# Mutational analysis of a minibinder against Ribonuclease Y

The target was Ribonuclease Y from Methanobacteriaceae.

Target sequence, possibly a single domain of the protein: MIIELLKEEGCPPWVIEHSIVVCKKAKEISKHFDVDQDLIEKAALLHDIGRSKTNNIKHAIIGADIVVEHGFSEKVATIIEKHVGSGISEKEAIELGLPKKNYIPNTIEEKIISHADNLINRSNEVNIEFVAEKWKKYNVKNLEESIYRLKKVHEELVGNFEK

Starting minibinder sequence: MTVLEKAFEIYHRIQNLPTDEADEIDDILYFAVLRGEFTEEEANKVLSLLKEIAPDLYEELYNFYNQ

The two are predicted to dock like this:
């Protein structure tokens, strides 16, 4: 059902494959927490639906609008709009031409989806060292803060349960 | 329309090509937005990658960039 929606919206095949792999990773992480599993699955599969319209960071905002239009919950929409990188502060949002809002993941479900997405490069799982090196390579704004948030969320979600 | 916006429009047309060049173009453009800056060096890199996988789109971006 959700996969058919992604196709009908015009999501590229690579986006659909990526979303399925992110969903598997998010479910893996979520097993260690008392979370809404249906919410995790829906948000993971839908998180990149906005790539049917654009490939820039606005895909998160557009994707949130698309899922509301299809009758998904505001919780799903909020997870989607907050999934980029390790979050976008209100100040950064203004600078990027996004609505004036704080897009830093706050709830455990929001963190799980955002982080699972970071750990999947296209359709392949990567470690946080790969992610940090990529952000360094492209000189992400507020690099040190962004990496700090990434590592903090990783320790919270994965560090206590694998190594 | 900025050069960055034009480059995104062009990338959208090639995004399904299963090449490392297409993936690198996506990364360059995506992080340019996130960083808030699209440098001449990055634009030239996008052009060189496009030339390898889509010469007609390379010409389109090159002409736009130099008008």
């Amino acid at each position: 059902m959700i996969i058919e929606l992604l196709k009908e919206e015009g999501c590229p095949p690579w986006v659909i494959e990526h979303s399925i792999v992110v969903c598997k990773k998010a479910k893996e992480i979520s097993k260690h927490f008392d979370v809404d599993q249906d919410l995790i699955e829906k948000a993971a599969l839908l998180h990149d639906i906005g790539r049917s319209k654009t490939n820039n960071i606005k895909h998160a905002i557009i994707g949130a609008d698309i899922v509301v239009e299809h009758g998904f919950s505001e919780k799903v929409a909020t997870i989607i709009e907050k999934h980029v990188g390790s979050g976008i502060s209100e100040k950064e949002a203004i600078e990027l031409g996004l609505p004036k809002k704080n897009y830093i993941p706050n709830t455990i479900e929001e963190k799980i989806i955002s982080h699972a997405d970071n750990l999947i490069n296209r359709s392949n799982e990567v470690n946080i060292e790969f992610v940090a090196e990529k952000w360094k390579k492209y000189n992400v704004k507020n690099l040190e803060e962004s990496i700090y948030r990434l590592k903090k969320v990783h320790e919270e979600l994965v560090g206590n349960f694998e190594k | 329309m900025t050069v960055l916006e034009k480059a995104f429009e062009i990338y959208h047309r090639i995004q399904n090509l299963p090449t490392d060049e297409a993936d690198e173009i996506d990364d360059i453009l995506y992080f340019a937005v996130l960083r808030g800056e699209f440098t001449e060096e990055e634009a030239n890199k996008v052009l060189s990658l496009l030339k390898e996988i889509a010469p007609d789109l390379y010409e389109e971006l090159y002409n736009f960039y130099n008008q």

All structures and binding outcomes were predicted computationally, and none was measured experimentally.

## 1. Candidate F8N+H12W

The F8N+H12W variant brought no predicted gain or loss, and the starting design remained the incumbent. N8 gave up the phenylalanine's packing against target N55 and N56, while W12 exchanged a hydrogen bond to N55 for packing along target R51 to N55. The larger ring may have offset the loss at position 8, although neither mutation was examined alone.

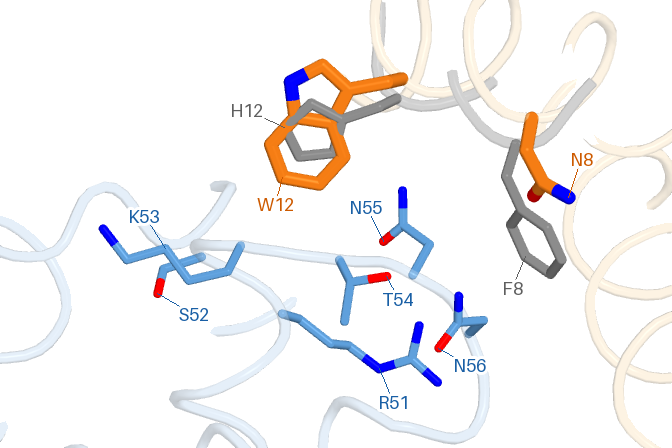
F8N+H12W beside target R51 to N56, with old side chains in gray, new ones in orange and target residues in blue. Each close-up shows one of several predicted models, with close polar atoms joined by dashes; the description keeps to bonds found in a majority of the models.

## 2. Candidate Q15A+F31V

In the Q15A+F31V variant, predicted binding was far weaker than in the incumbent, and the pair was discarded. Binder Q15 had touched target P12 and hydrogen-bonded to N55, while F31 had rested against target K134, W135, Y138 and V140. The variant could not be placed reliably on the target. Shortening both side chains plausibly removed support, but their shares could not be separated.

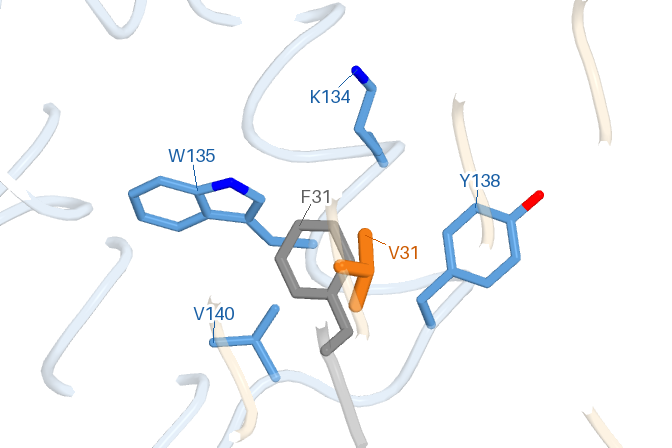
F31V with target K134, W135, Y138 and V140.

## 3. Candidate D26L

When D26L was introduced, predicted binding improved, and this candidate became the incumbent. The aspartate had formed a salt bridge with target R122, whereas leucine lay against target W14 and N55. Binder H12 also lost its hydrogen bond to N55. Covering the target's tryptophan with a nonpolar side chain was apparently worth more than these polar interactions, which must compete with water.

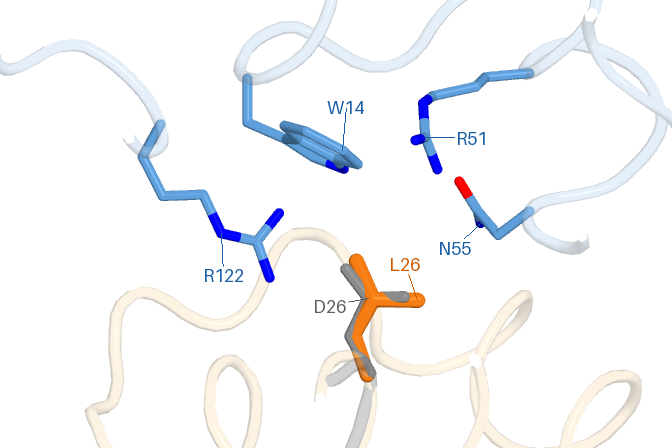
D26L with target W14, R51, N55 and R122.

## 4. Candidate E24I

E24I made no appreciable difference to predicted binding and was not retained. Glutamate and isoleucine each only grazed target Y138, although binder D27 gained packing against target K134. Position 24 seemed too peripheral for added hydrophobicity to help.

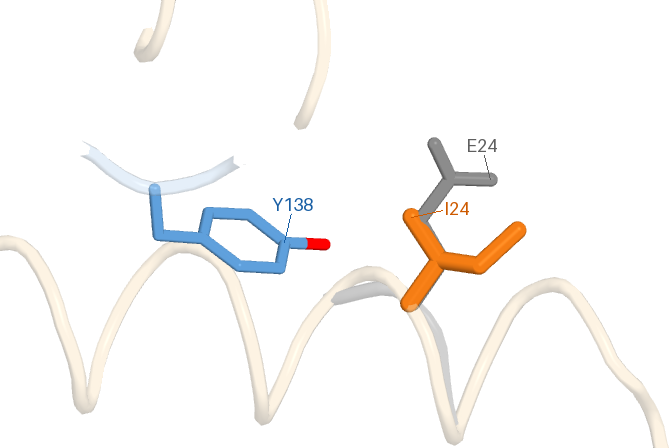
E24I beside target Y138.

## 5. Candidate V33Q

The model suggested that V33Q left affinity higher than before, and the mutation joined D26L in the incumbent. Valine had contacted target I57; glutamine kept that contact, reached N56 and hydrogen-bonded to the I57 backbone. Binder H12 also gained a hydrogen bond to the backbone of target S52. Longer reach, the amide's hydrogen bonding or both could have accounted for the gain.

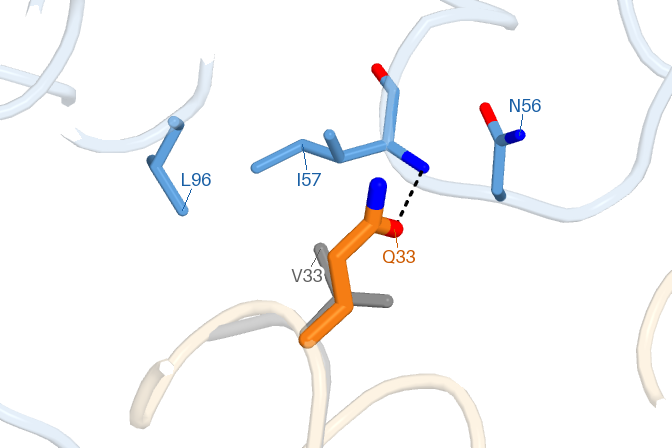
V33Q with target N56, I57 and L96.

## 6. Candidate F8I+Y11W

Predicted affinity after F8I+Y11W was greatly reduced, and the incumbent stood. I8 retained target N56 but lost N55, while W11 added target W14 to the tyrosine's N55 contact. Elsewhere, binder Y30 lost target N56 and H59, and H12 lost its bond to target S52. The reshaped first helix may therefore have disturbed packing beyond the mutated sites.

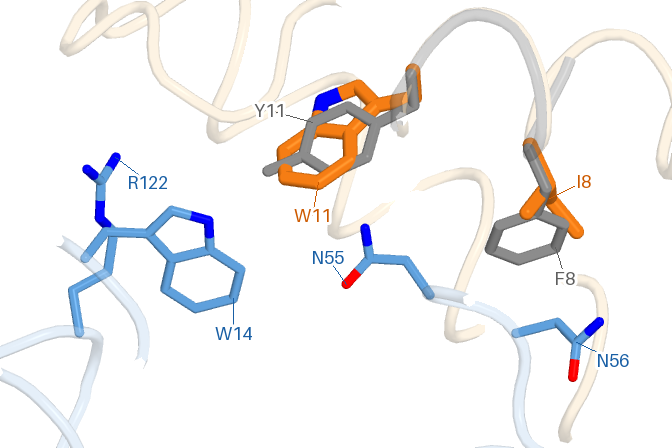
F8I+Y11W with target W14, N55, N56 and R122.

## 7. Candidate Y11S+D27M

The Y11S+D27M variant was dropped, being predicted to bind far worse. Binder Y11 had leaned on target N55, and D27 had paired with target K134 while touching Y138. No dependable arrangement of the complex emerged, so the new contacts were unknown. The loss of the ring, of the charge or of both may have been responsible.

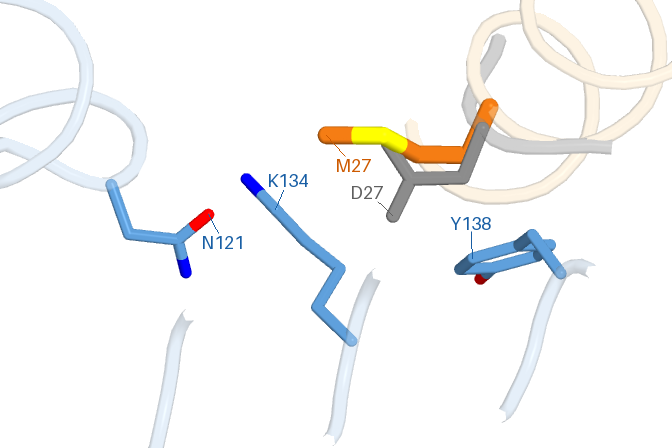
D27M with target N121, K134 and Y138.

## 8. Candidate R35K

In the R35K variant, modelled binding was about as strong as in the incumbent, which kept its arginine. Lysine preserved the contact with target N139 but not the hydrogen bond to the Y138 backbone. That bond thus appeared dispensable, at least while a long, positively charged side chain remained.

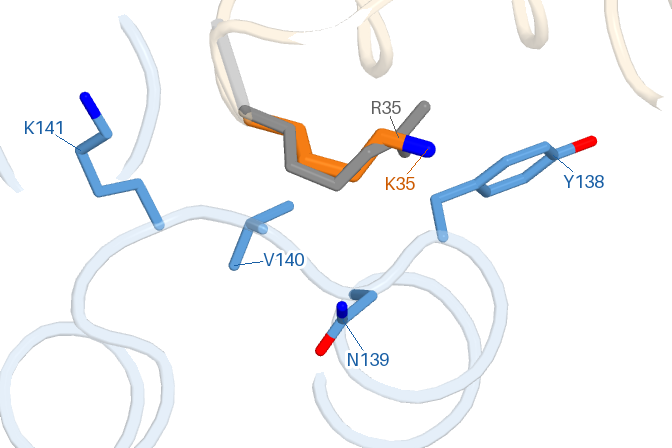
R35K with target Y138, N139, V140 and K141.

## 9. Candidate L26V+F31I

When L26V+F31I was introduced, predicted binding declined sharply, and neither mutation was kept. Binder L26 had covered target W14, and F31 had met target K134, W135, Y138 and V140. The smaller, β-branched replacements may have been unable to span those surfaces, but the variant's placement was too uncertain to show this.

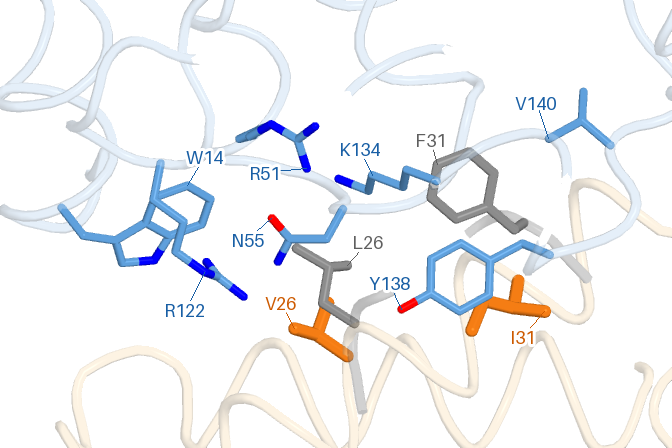
L26V+F31I with target residues including W14, K134, Y138 and V140.

## 10. Candidate Q33F

Q33F made the design bind no differently in the predictions, so glutamine stayed. Phenylalanine contacted target N56 and I57 without the backbone hydrogen bond. Binder I28 and L34 gained contacts with target Y138 and L96, respectively, while H12 lost target S52 and K53, and Y30 lost target H59. The glutamine's hydrogen bond seemed replaceable by packing, and reaching N56 may have been the more general advantage over valine.

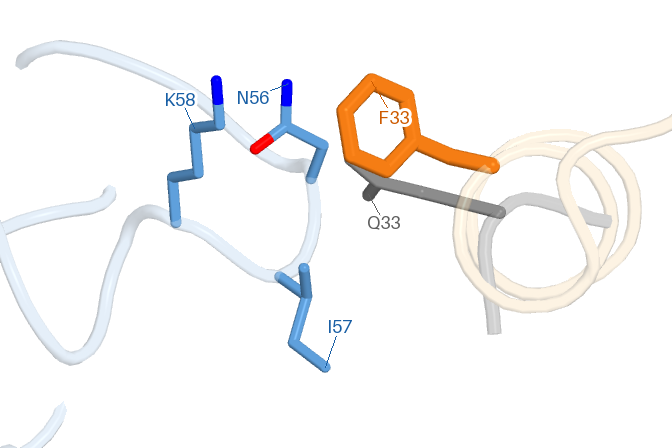
Q33F with target N56, I57 and K58.

## 11. Candidate Y11N+H12S

The model indicated that Y11N+H12S left affinity lower than before, and the pair was set aside. N11 replaced the tyrosine's packing against target N55 with a hydrogen bond. S12 merely brushed N55, whereas histidine had bonded to the target's S52 backbone and touched K53. Small polar residues apparently covered this stretch less effectively than the rings had.

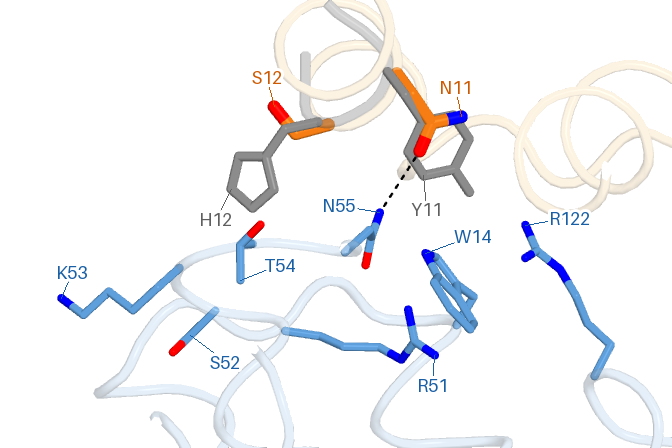
Y11N+H12S with target W14, R51 to N55 and R122.

## 12. Candidate D27M

Computed affinity after D27M alone was reduced, and aspartate was retained. Methionine still touched target Y138 but could not form the salt bridge with K134. Binder F31 also lost K134, and H12 lost its bond to target S52; a new salt bridge between binder E24 and target K137 did not compensate. This suggested that negative charge at position 27 mattered, and that Y11S had deepened the loss in candidate 7.

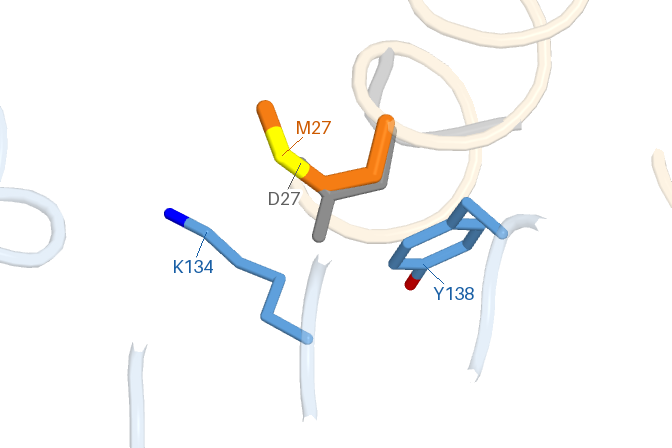
D27M beside target K134 and Y138.

## 13. Candidate D27E+L34F

The D27E+L34F variant offered neither gain nor loss in predicted binding and was not adopted. Glutamate preserved the salt bridge with target K134, packed against K134 and Y138, and hydrogen-bonded to Y138. F34 extended the leucine's contact with target I57 to V84, I88 and L96, while binder H12 lost its bond to target S52. The contacts did not clearly explain why the broader interface brought no benefit.

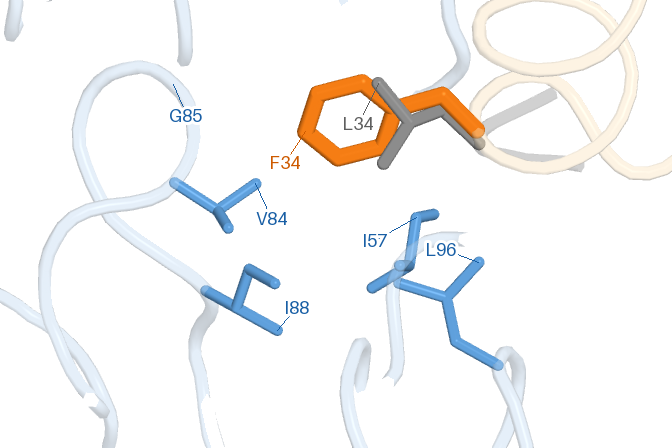
L34F with target I57, V84, G85, I88 and L96.

## 14. Candidate H12F+L57G

H12F+L57G made the design bind better in the predictions, and both mutations entered the incumbent. F12 gave up the histidine's backbone hydrogen bond but lay across target S52, K53 and T54. Binder position 57, in the fourth helix, had no persistent target contact as either leucine or glycine. Aromatic packing was the more direct explanation, although no variant isolated it.

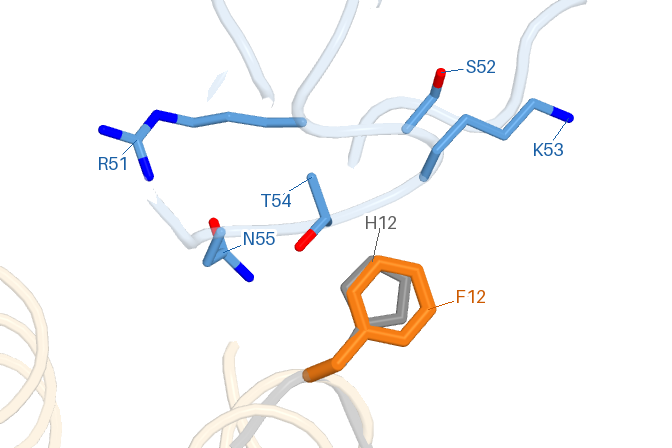
H12F beside target R51 to N55.

## 15. Candidate F12M+I28E

According to the model, F12M+I28E left affinity far lower than before, and the candidate was rejected. Binder F12 had covered target S52 to T54, whereas I28 had only skimmed target Y138. The variant yielded no trustworthy binding geometry. Removing the flat ring or adding charge to an already acidic helix could each have contributed.

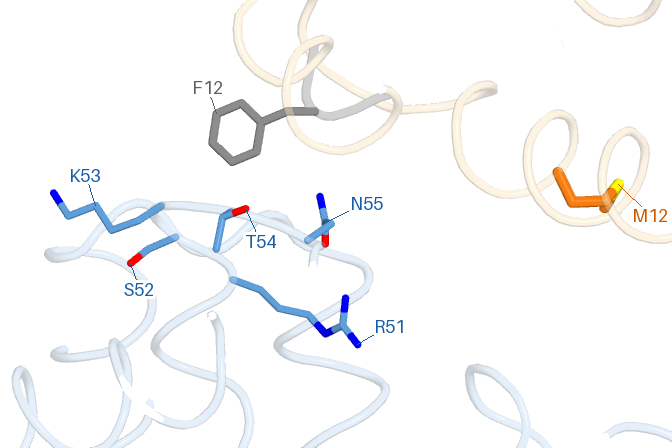
F12M beside target R51 to N55, with the variant superimposed on the earlier design's pose.

## 16. Candidate E5D

Predicted affinity after E5D was essentially unchanged, and the incumbent stood. Neither side chain made lasting contact with the target, so a neutral result was consistent with this charge-preserving mutation.

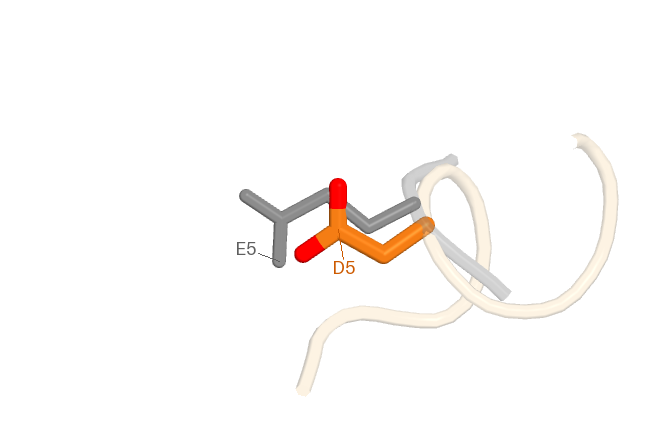
E5D, with no target residue near enough to be drawn.

## 17. Candidate V3P+Y30W

The V3P+Y30W variant was predicted to bind better and became the incumbent. Tryptophan preserved the tyrosine's contacts with target N56, I57 and H59 and also reached V84, although binder L34 lost I57. Position 3 had no stable target contact before or after. The larger ring plausibly filled this partly nonpolar site better, but an effect of proline near the start of the first helix could not be excluded.

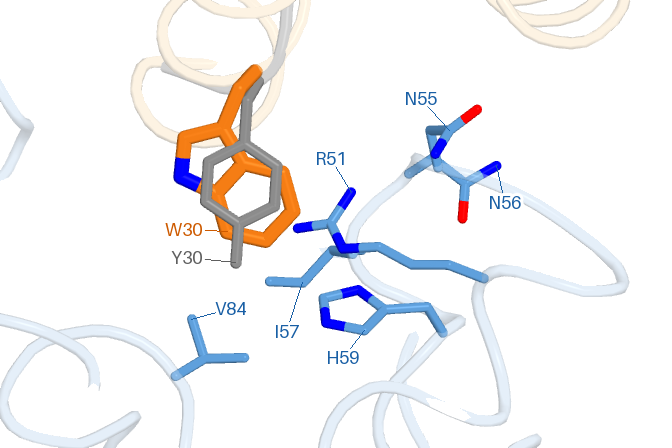
Y30W with target R51, N55, N56, I57, H59 and V84.

## 18. Candidate F8I+L26R

In the F8I+L26R variant, computed binding was far weaker than in the incumbent, which was retained. I8 held target N55 but lost N56. R26 still touched target W14 but brought a positive charge close to target R122. Binder W30, Q33 and L34 lost packing against target N56, I57 and L96, respectively, although Q33 gained a hydrogen bond to the N55 backbone. Charge repulsion and loosened packing were both plausible causes.

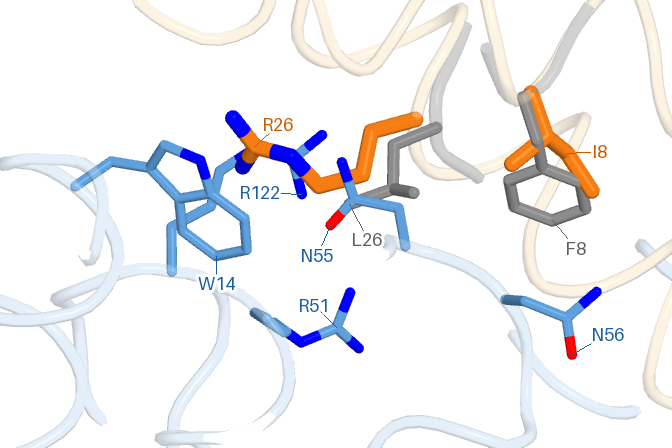
F8I+L26R with target W14, R51, N55, N56 and R122.

## 19. Candidate I28K+R35E

When I28K+R35E was introduced, predicted binding declined steeply, and the pair was discarded. K28, like isoleucine, scarcely reached target Y138. E35 kept target N139 but lost the bond to the Y138 backbone, and binder Q15 lost its hydrogen bonds to target W14 and N55. Because R35K had shed the same backbone bond harmlessly, the altered charges or the disturbance at Q15 seemed likelier causes.

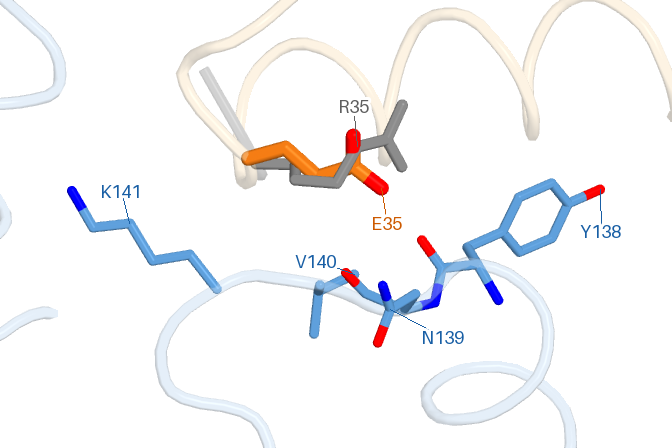
R35E with target Y138, N139, V140 and K141.

## The final design and the target's preferences

The best design was candidate 17, which carried V3P+H12F+D26L+Y30W+V33Q+L57G. It was predicted to bind far better than the starting design, and its interface was modelled with confidence.

Final sequence: MTPLEKAFEIYFRIQNLPTDEADEILDILWFAQLRGEFTEEEANKVLSLLKEIAPDGYEELYNFYNQ

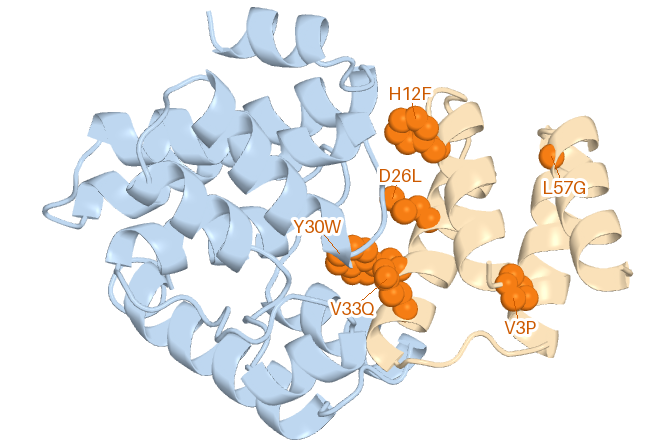
The whole final complex, with the target in pale blue, the binder in pale orange and side chains that differ from the start as orange spheres.

On the binder's second helix, the predictions favored leucine at position 26 against target W14, an acidic residue at 27 facing target K134, and a side chain at 33 able to reach target N56 and I57, whether glutamine or phenylalanine. Single mutations supported these preferences. Paired mutations pointed, less certainly, to tryptophan at 30 against target N56, I57, H59 and V84, and to phenylalanine at 31 against target K134, W135, Y138 and V140. Arginine and lysine served about equally at 35.

On the first helix, the predictions favored the aromatic set F8, Y11 and F12 along target S52 to N56, although the loss of F8 was tolerated in F8N+H12W. Binder Q15 hydrogen-bonded to target W14 and N55, D23 and Y11 made polar contacts with target R122, and L34 touched target L96, but none of these binder residues was mutated alone.

The predictions argued against removing the charge at 27 and, on the evidence of pairs only, against β-branched residues at 8, 26 or 31, small polar residues at 11, arginine at 26 and glutamate at 35. Additional contacts did not always help. Overall, the predictions favored a binder that laid well-fitted aromatic and aliphatic side chains across the site while preserving the salt bridge to target K134.